# Side-chain replacements in a minibinder against a DUF4242 protein

The binder covers a set of β-strands and adjoining loops on its target, a DUF4242 domain-containing protein from Actinomycetota. This surface combines exposed backbone with hydrophobic and charged side chains. All structures and binding outcomes described here are computed, and none comes from an experiment.

Target sequence: MPREMGPEELQGAAAHSNETLEAMRSEGKDISWRHSYGTADKSFCIYEAADEGLVQEHSERSGFPADVISEVGGVIGPETADG

Starting 94-residue minibinder: SGKPIIVARYGPDPELDKIAEEIAEELEKEGVEAKKLKMPFAAAFAVGEDKVKEEGATEEELEEIFEKIFEEMNVKNKEKAAKVVAKKVMEKLS

A model of the two together, with the target as the first chain:
Amino acid sequence: MPREMGPEELQGAAAHSNETLEAMRSEGKDISWRHSYGTADKSFCIYEAADEGLVQEHSERSGFPADVISEVGGVIGPETADG
Amino acid sequence: SGKPIIVARYGPDPELDKIAEEIAEELEKEGVEAKKLKMPFAAAFAVGEDKVKEEGATEEELEEIFEKIFEEMNVKNKEKAAKVVAKKVMEKLS
């Protein structure tokens, strides 16, 4: 069953996620959080990381395993396409 | 240049996955490379649906919100992408 989180649980999860990121970075792992978007029953967390494996590790260590982790295509082609 | 942008979703939603695929297909028809952008589209759509339901956001307001979301995720062609997603939200909710 999906579990929805209340505001207090979200605050605790965010703090723990940041602690986990700091720990990983102190271990020499190249990962940082950029932003998150939340809805009533989902959240989407945006990272800059050397690879998806680091985001998977962060998700597991923070206690909140993501159901999907996907690389967004970064810079593609010789330069950015039309804006 | 810079590190890859990676999106993690918490909360499985197969319907949203299907909608994100439809958005990607529409953008490909307009010449926007969208194969790796399904997660950005899913995020924008879910946020947009909430904004319409909870705040009565207009299609134009969604376009502005989505351009910012896509800029934060380094999605190129953010204006075209924002228009397609906003239209899709309004179609679903009408």

The binder's first strand, Ile5 to Tyr10, pairs with target residues 43–47 on one side and 67–72 on the other. Its second and third helices lie against target Tyr37, Thr39, Phe44 and Ile46. Residues belong to the binder unless marked as the target's. Each variant is made from and compared with the baseline, the best design up to that point.

## Arg9Lys + Asp13Phe + Asp50Val

Predicted binding is much weaker with Arg9Lys + Asp13Phe + Asp50Val. Lys9 preserves the contacts of arginine, including the salt bridge to target Asp67. In the loop after the first strand, Phe13 gives up a salt bridge with target Lys42 and rests on target Pro65 and Asp67. Val50, in the second helix, loses hold of target Thr39 and Ala40, and the binder shifts. The lost polar contacts are plausible causes, although the three effects cannot be separated.

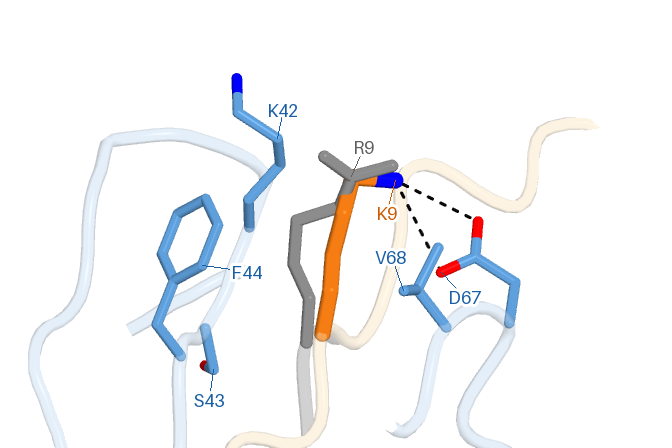
Arg9Lys, with the old side chain gray, the new one orange, and target residues including Phe44, Asp67 and Val68 blue. Dashes in these pictures mark polar contacts in a single prediction; the description keeps to bonds found in a majority of the models.

## Ala42Thr

Ala42Thr is strongly disfavored by the calculation. The alanine, in the second helix, only grazes target Phe44, yet with threonine the binder cannot be placed reliably. A β-branched side chain may crowd this spot or destabilize the helix.

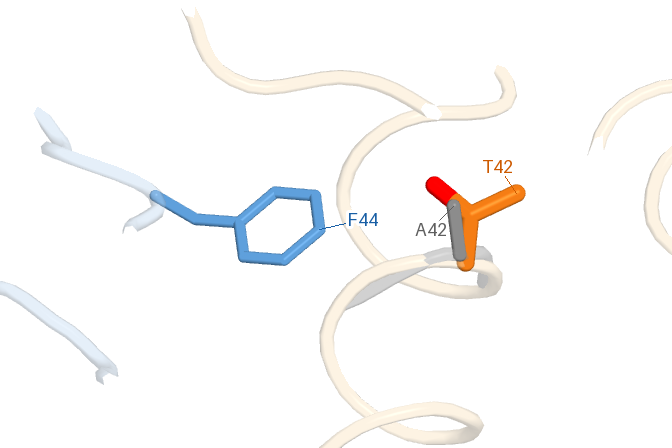
Ala42Thr beside target Phe44, superimposed on the baseline pose.

## Asp13Tyr + Leu37Phe + Ala43Glu

The variant Asp13Tyr + Leu37Phe + Ala43Glu comes out far behind in the prediction. In the baseline, Asp13 pairs with target Lys42, while the second helix brings Leu37 just within reach of target Val72 and sets Ala43 against target Phe44. No dependable complex emerges for the variant. Losing the salt bridge or pressing a carboxylate against a nonpolar ring could each contribute.

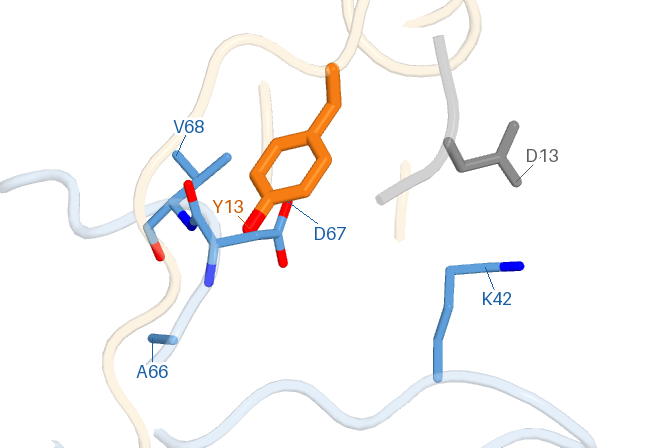
Asp13Tyr near target Lys42 and Asp67, superimposed on the baseline pose.

## Glu72Lys

Glu72Lys lowers predicted affinity sharply. Glu72, in the third helix, hydrogen-bonds to target Tyr37 and, through its backbone, to target Arg34. Lysine makes neither bond and lies against target His35 instead. A positive charge is probably also unwelcome so near the target's arginine.

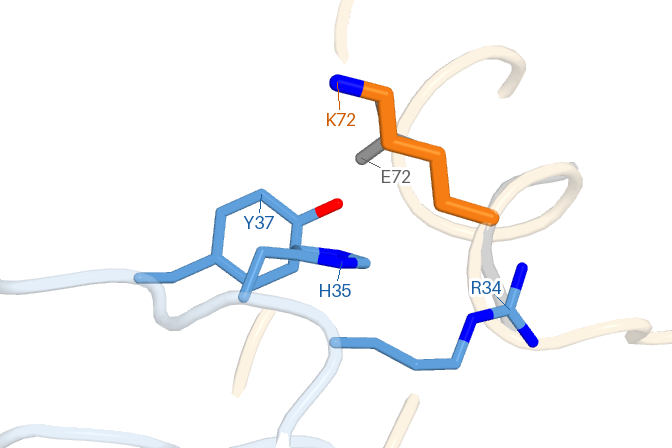
Glu72Lys with target Arg34, His35 and Tyr37.

## Ala8Phe

Ala8Phe is computed to be unfavorable. This strand position keeps its backbone bond to target Cys45, and the ring adds packing against target Cys45, Tyr47, Val55 and the Phe64–Ala66 loop. However, Tyr10 loses contact with target Cys45 and Ala66, and Glu72 loses its bond to target Tyr37. The ring appears to compete for space that Tyr10 already uses.

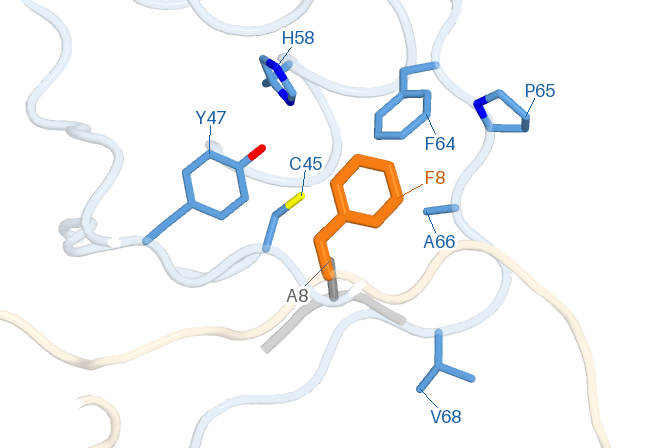
Ala8Phe among target Cys45, Tyr47, Phe64 and Ala66.

## Asp13Asn

With Asp13Asn, predicted binding is far weaker. Aspartate forms a salt bridge with target Lys42, whereas the asparagine variant has no well-defined placement. Because the two side chains are nearly the same size, this single replacement points to the negative charge as the important feature.

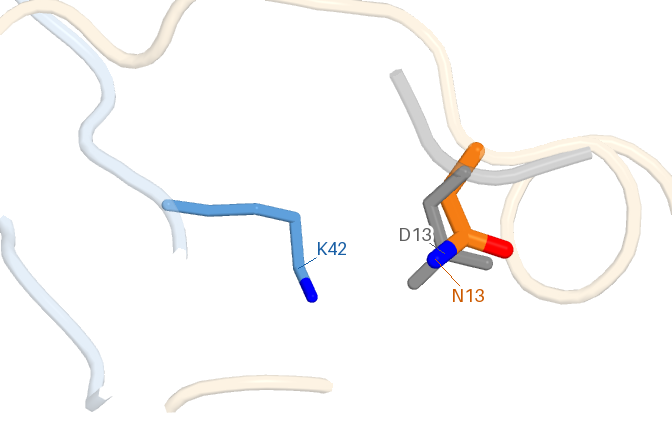
Asp13Asn and target Lys42, overlaid on the baseline pose.

## Pro4Tyr + Ala8Leu + Asp13Glu

The calculation heavily disfavors Pro4Tyr + Ala8Leu + Asp13Glu. Pro4 and Ala8 originally make backbone bonds to target Ala49 and Cys45, respectively, and Asp13 meets target Lys42. The variant's contacts are too uncertain to interpret. Glutamate retains the charge, so its extra length or the bulk added at positions 4 and 8 may be responsible.

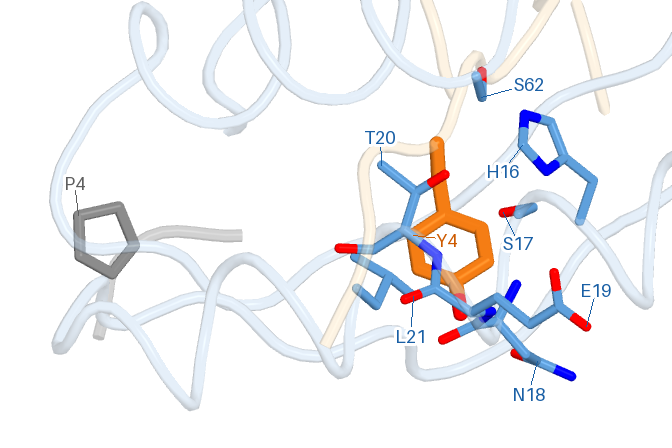
Pro4Tyr overlaid on the baseline pose, with target His16 to Leu21 and Ser62.

## Lys3Tyr + Ala8Leu + Glu33Ser

Predicted affinity is much lower for Lys3Tyr + Ala8Leu + Glu33Ser. Tyrosine cannot reproduce the salt bridge from Lys3 to target Asp30, and leucine enlarges the strand position beside target Cys45. Glu33, in a loop, has no consistent target contact to lose. Without a trustworthy model of the complex, the cause remains unresolved.

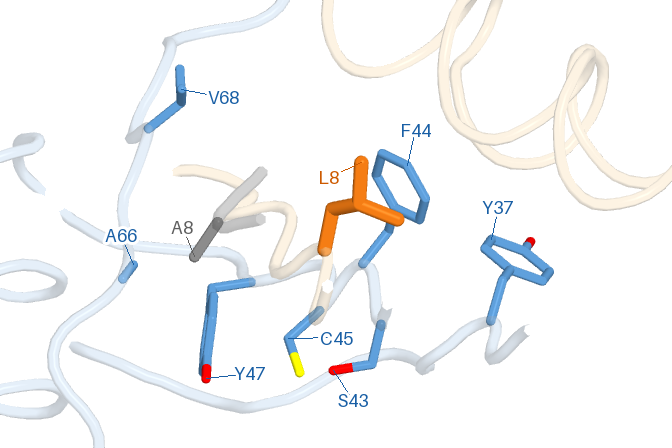
Ala8Leu near target Cys45, Tyr47 and Ala66, overlaid on the baseline pose.

## Ala46Leu

Ala46Leu comes out behind in the prediction. Alanine, in the second helix, rests on target Phe44, and leucine extends this contact to target Gly38 and Lys42. Met39 also reaches target Phe44, but Leu16 loses contact with target Lys42. The added bulk may disturb the fit around that lysine.

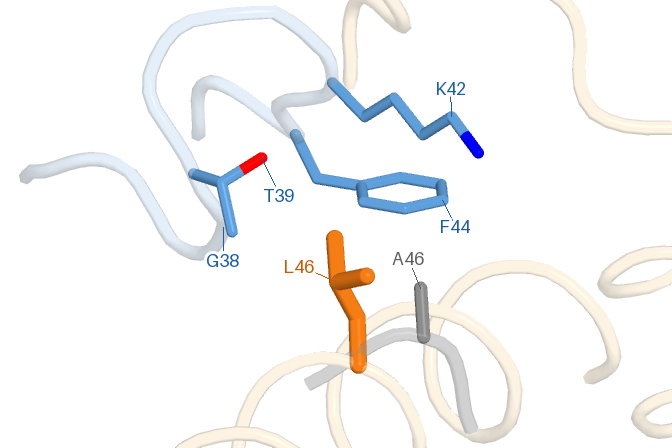
Ala46Leu with target Gly38, Lys42 and Phe44.

## Val47Ala

Val47Ala is computed to be highly unfavorable. Valine, also in the second helix, only brushes target Tyr37 and Thr39, and alanine makes no lasting contact. Met73 also comes away from target Tyr37, while Lys3 gains a salt bridge to target Glu48. These modest changes hardly explain the size of the effect, though valine may help to brace the helices.

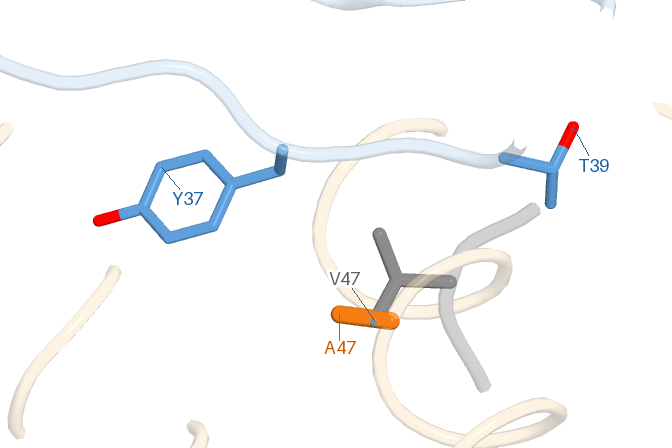
Val47Ala beside target Tyr37 and Thr39.

## Tyr10His

Tyr10His gives stronger predicted binding and is carried forward as the new baseline. Both residues bond through their backbone to target Ser43 and lie against target Phe64 and Ala66. Histidine trades packing on target Cys45 and Pro65 for hydrogen bonds to the backbone of target Phe64 and Pro65. Its compact ring seems better placed to satisfy the polar groups of this loop. Elsewhere, Lys36 gains a backbone bond with target Gly73.

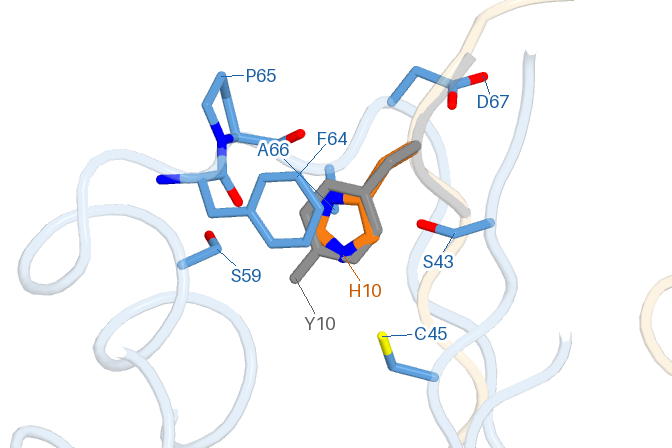
Tyr10His with target Ser43, Phe64, Pro65 and Ala66.

## Ala8Trp

Ala8Trp falls far behind the His10 baseline in the prediction. Where alanine offers only a backbone bond to target Cys45, tryptophan adds broad packing that includes target Tyr47, Val55, Phe64 and Ile69. Meanwhile, Arg9 loses its salt bridge to target Asp67, and His10 loses its bond to target Phe64 and its contact with target Ala66. As with phenylalanine, a large ring seems to gain contacts at its neighbors' expense.

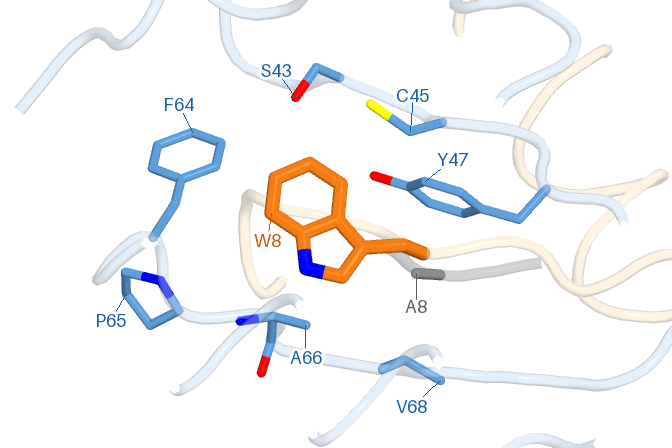
Ala8Trp among target Cys45, Tyr47, Phe64 and Pro65.

## Arg9Glu + Asp50Thr + Lys76Tyr

Arg9Glu + Asp50Thr + Lys76Tyr greatly weakens predicted binding. Position 9 switches its salt bridge from target Asp67 to target Lys42, which no longer pairs with Asp13. Thr50 loses the contacts with target Thr39 and Ala40, and Tyr76, at a previously unengaged loop position, merely skims target Val75 and Glu79. The rearranged charges and the detachment of position 50 could both matter.

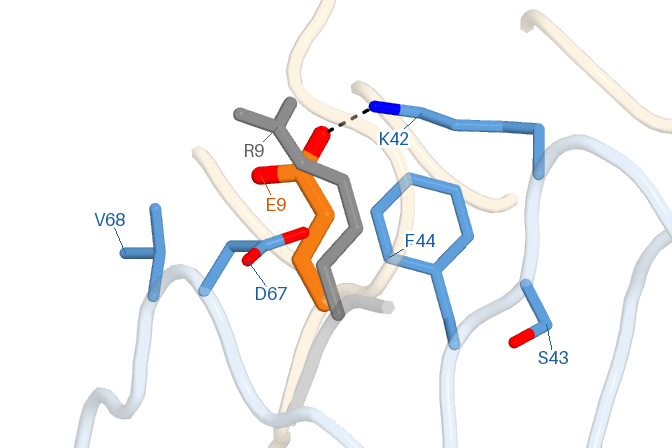
Arg9Glu with target Lys42, Phe44 and Asp67.

## Pro12Lys

Pro12Lys leaves predicted affinity essentially unchanged, and the baseline stays as it is. Either loop residue lies against target Asp67, and lysine forms no salt bridge there. Arg9 loses its own bridge to that aspartate, while His10 exchanges a bond to target Phe64 for packing on target Pro65, with no evident net effect.

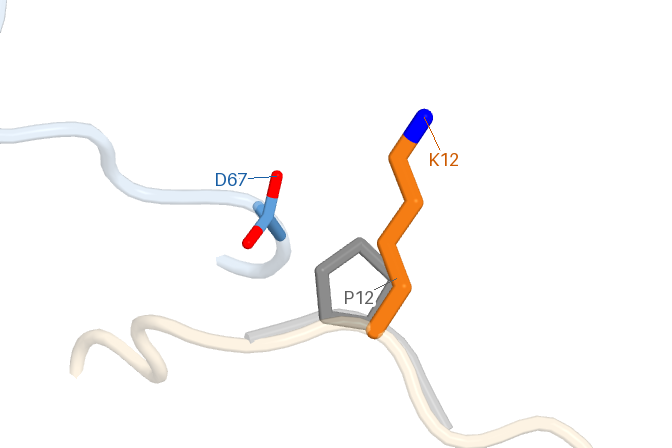
Pro12Lys beside target Asp67.

## Ile5Ala + Glu33Lys + Glu54Val

Ile5Ala + Glu33Lys + Glu54Val is strongly disfavored by the calculation. Ile5 sits against target Arg34, Glu48 and Val72, whereas Glu33 has only marginal contact with target Val75 and Ile76, and Glu54, in the second helix, has none that persists. The variant yields no reliable complex. Loss of packing at the start of the strand is a reasonable explanation, but it is not tested alone.

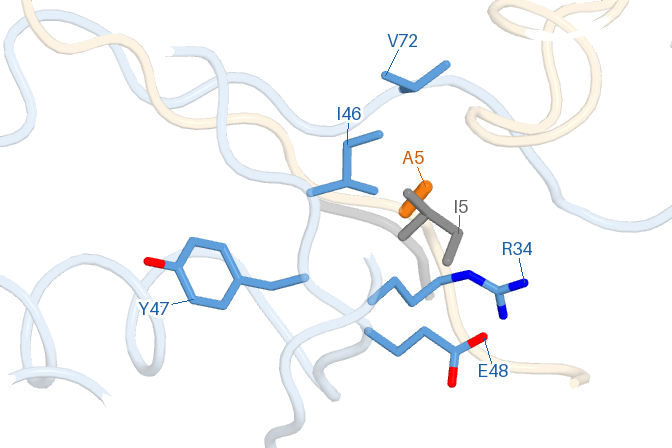
Ile5Ala near target Arg34, Glu48 and Val72, superimposed on the baseline pose.

## Lys3Ile + Asp13Gln + Met73Trp

Predicted affinity drops steeply with Lys3Ile + Asp13Gln + Met73Trp. The first two replacements remove the charges that pair with target Asp30 and Lys42. The third substitutes a rigid ring for a flexible side chain that touches target Ile46 from the third helix. The resulting placement is uncertain, and any of the three may contribute.

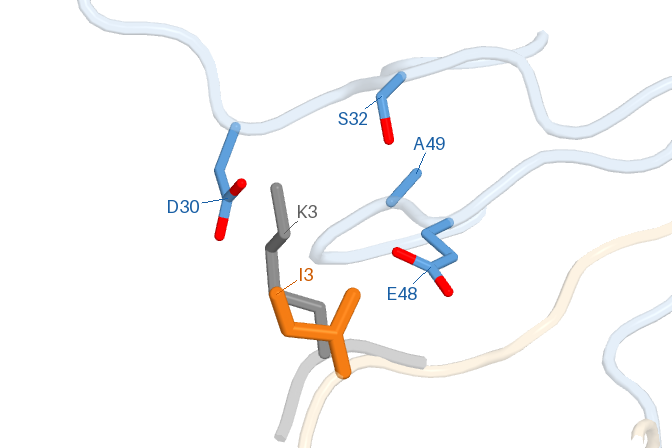
Lys3Ile near target Asp30 and Glu48, overlaid on the baseline pose.

## Gly11Tyr + Glu33Ile + Ala46Arg

Gly11Tyr + Glu33Ile + Ala46Arg is computed to be very unfavorable. In the baseline, the Gly11 backbone bonds to target Asp67, Ala46 meets target Phe44, and Glu33 is peripheral. Tyrosine may strain the loop, and arginine may crowd a site where leucine is also disfavored, but there is no convincing model of the complex to confirm either idea.

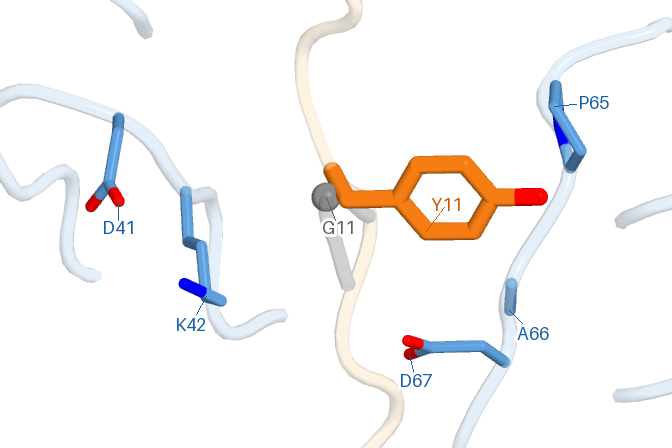
Gly11Tyr near target Lys42 and Asp67, superimposed on the baseline pose.

## Pro12Lys + Asp50Glu + Asn74Asp

Pro12Lys + Asp50Glu + Asn74Asp comes out ahead in the prediction, and all three replacements join His10 in the baseline. In the loop after the third helix, Asp74 turns a glancing contact with target Arg34 into a salt bridge. Glu50 keeps the packing on target Thr39 and the bond to the backbone of target Ala40, and Lys12 stays against target Asp67. Ile5 loses contact with target Arg34, and His10 its bond to target Phe64. Since Pro12Lys alone is neutral, the new salt bridge is an attractive explanation, although Glu50 or the combination may also contribute.

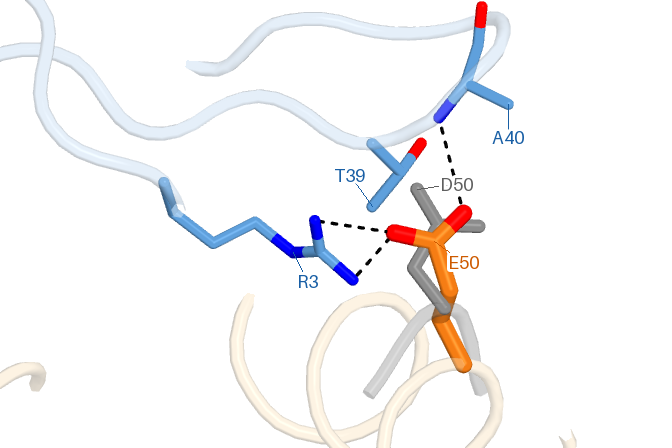
Asp50Glu with target Arg3, Thr39 and Ala40.

## Arg9Ile

Arg9Ile makes predicted binding much weaker than that of the updated baseline. Isoleucine retains the backbone pairing and the packing on target Phe44 and Val68, but cannot form the salt bridge to target Asp67. Val7 and Met39 also lose contact with target Phe44, although Met73 regains target Tyr37. Because the same bridge disappears without penalty in Pro12Lys, the disturbed packing may matter alongside the lost charge.

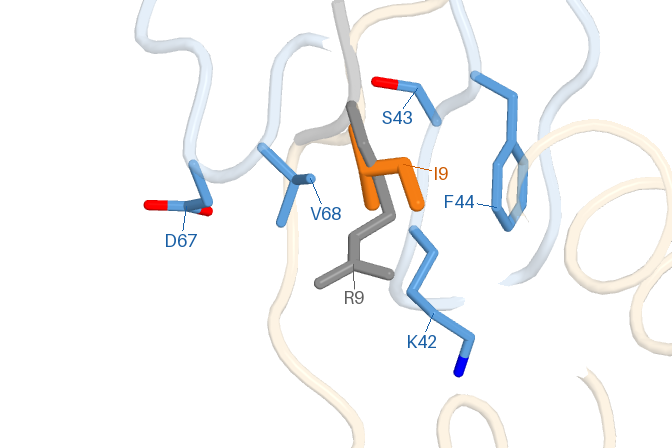
Arg9Ile with target Phe44, Asp67 and Val68.

## Tyr10His + Pro12Lys + Asp50Glu + Asn74Asp

The best design overall carries Tyr10His + Pro12Lys + Asp50Glu + Asn74Asp. Its predicted binding is far stronger than that of the starting design, and its interface is modelled with confidence.

Final sequence: SGKPIIVARHGKDPELDKIAEEIAEELEKEGVEAKKLKMPFAAAFAVGEEKVKEEGATEEELEEIFEKIFEEMDVKNKEKAAKVVAKKVMEKLS

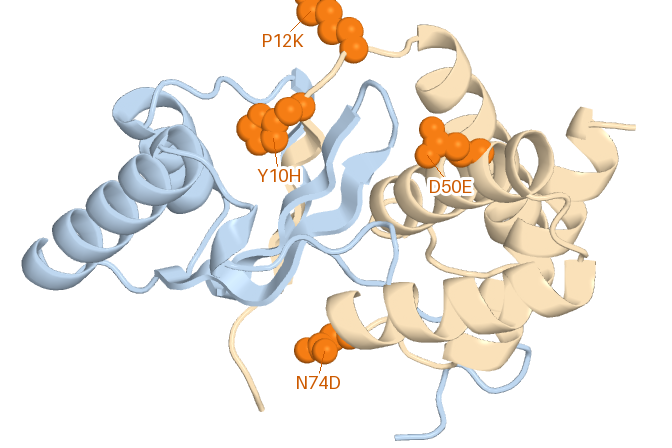
The final complex, with the target pale blue, the binder pale orange, and side chains that differ from the start as orange spheres.

Against this target, the predictions favor a strand that pairs along both edges, with helices covering target Phe44 and Tyr37. The preferred strand keeps isoleucine at position 5, a small alanine at 8 and a long, positive arginine at 9, and uses histidine at 10 to bond with the target's loop backbone. In the second helix, the calculations favor alanine at 42 and 46 and valine at 47. Support for Lys3, Ile5, Ala43 and Met73 is less direct, since each is replaced only in combination.

Around this core, the predictions favor complementary polar groups: Asp13 facing target Lys42, Glu72 near target Arg34 and Tyr37, and probably acidic residues at 74, for target Arg34, and at 50, for the backbone of target Ala40. Position 12 accepts proline or lysine. The changes to avoid are neutralizing position 13, reversing the charge at 72, placing isoleucine at 9, trimming 47, and enlarging 8, 42 or 46. At positions 8 and 46, even side chains that touch more of the target give weaker predicted binding.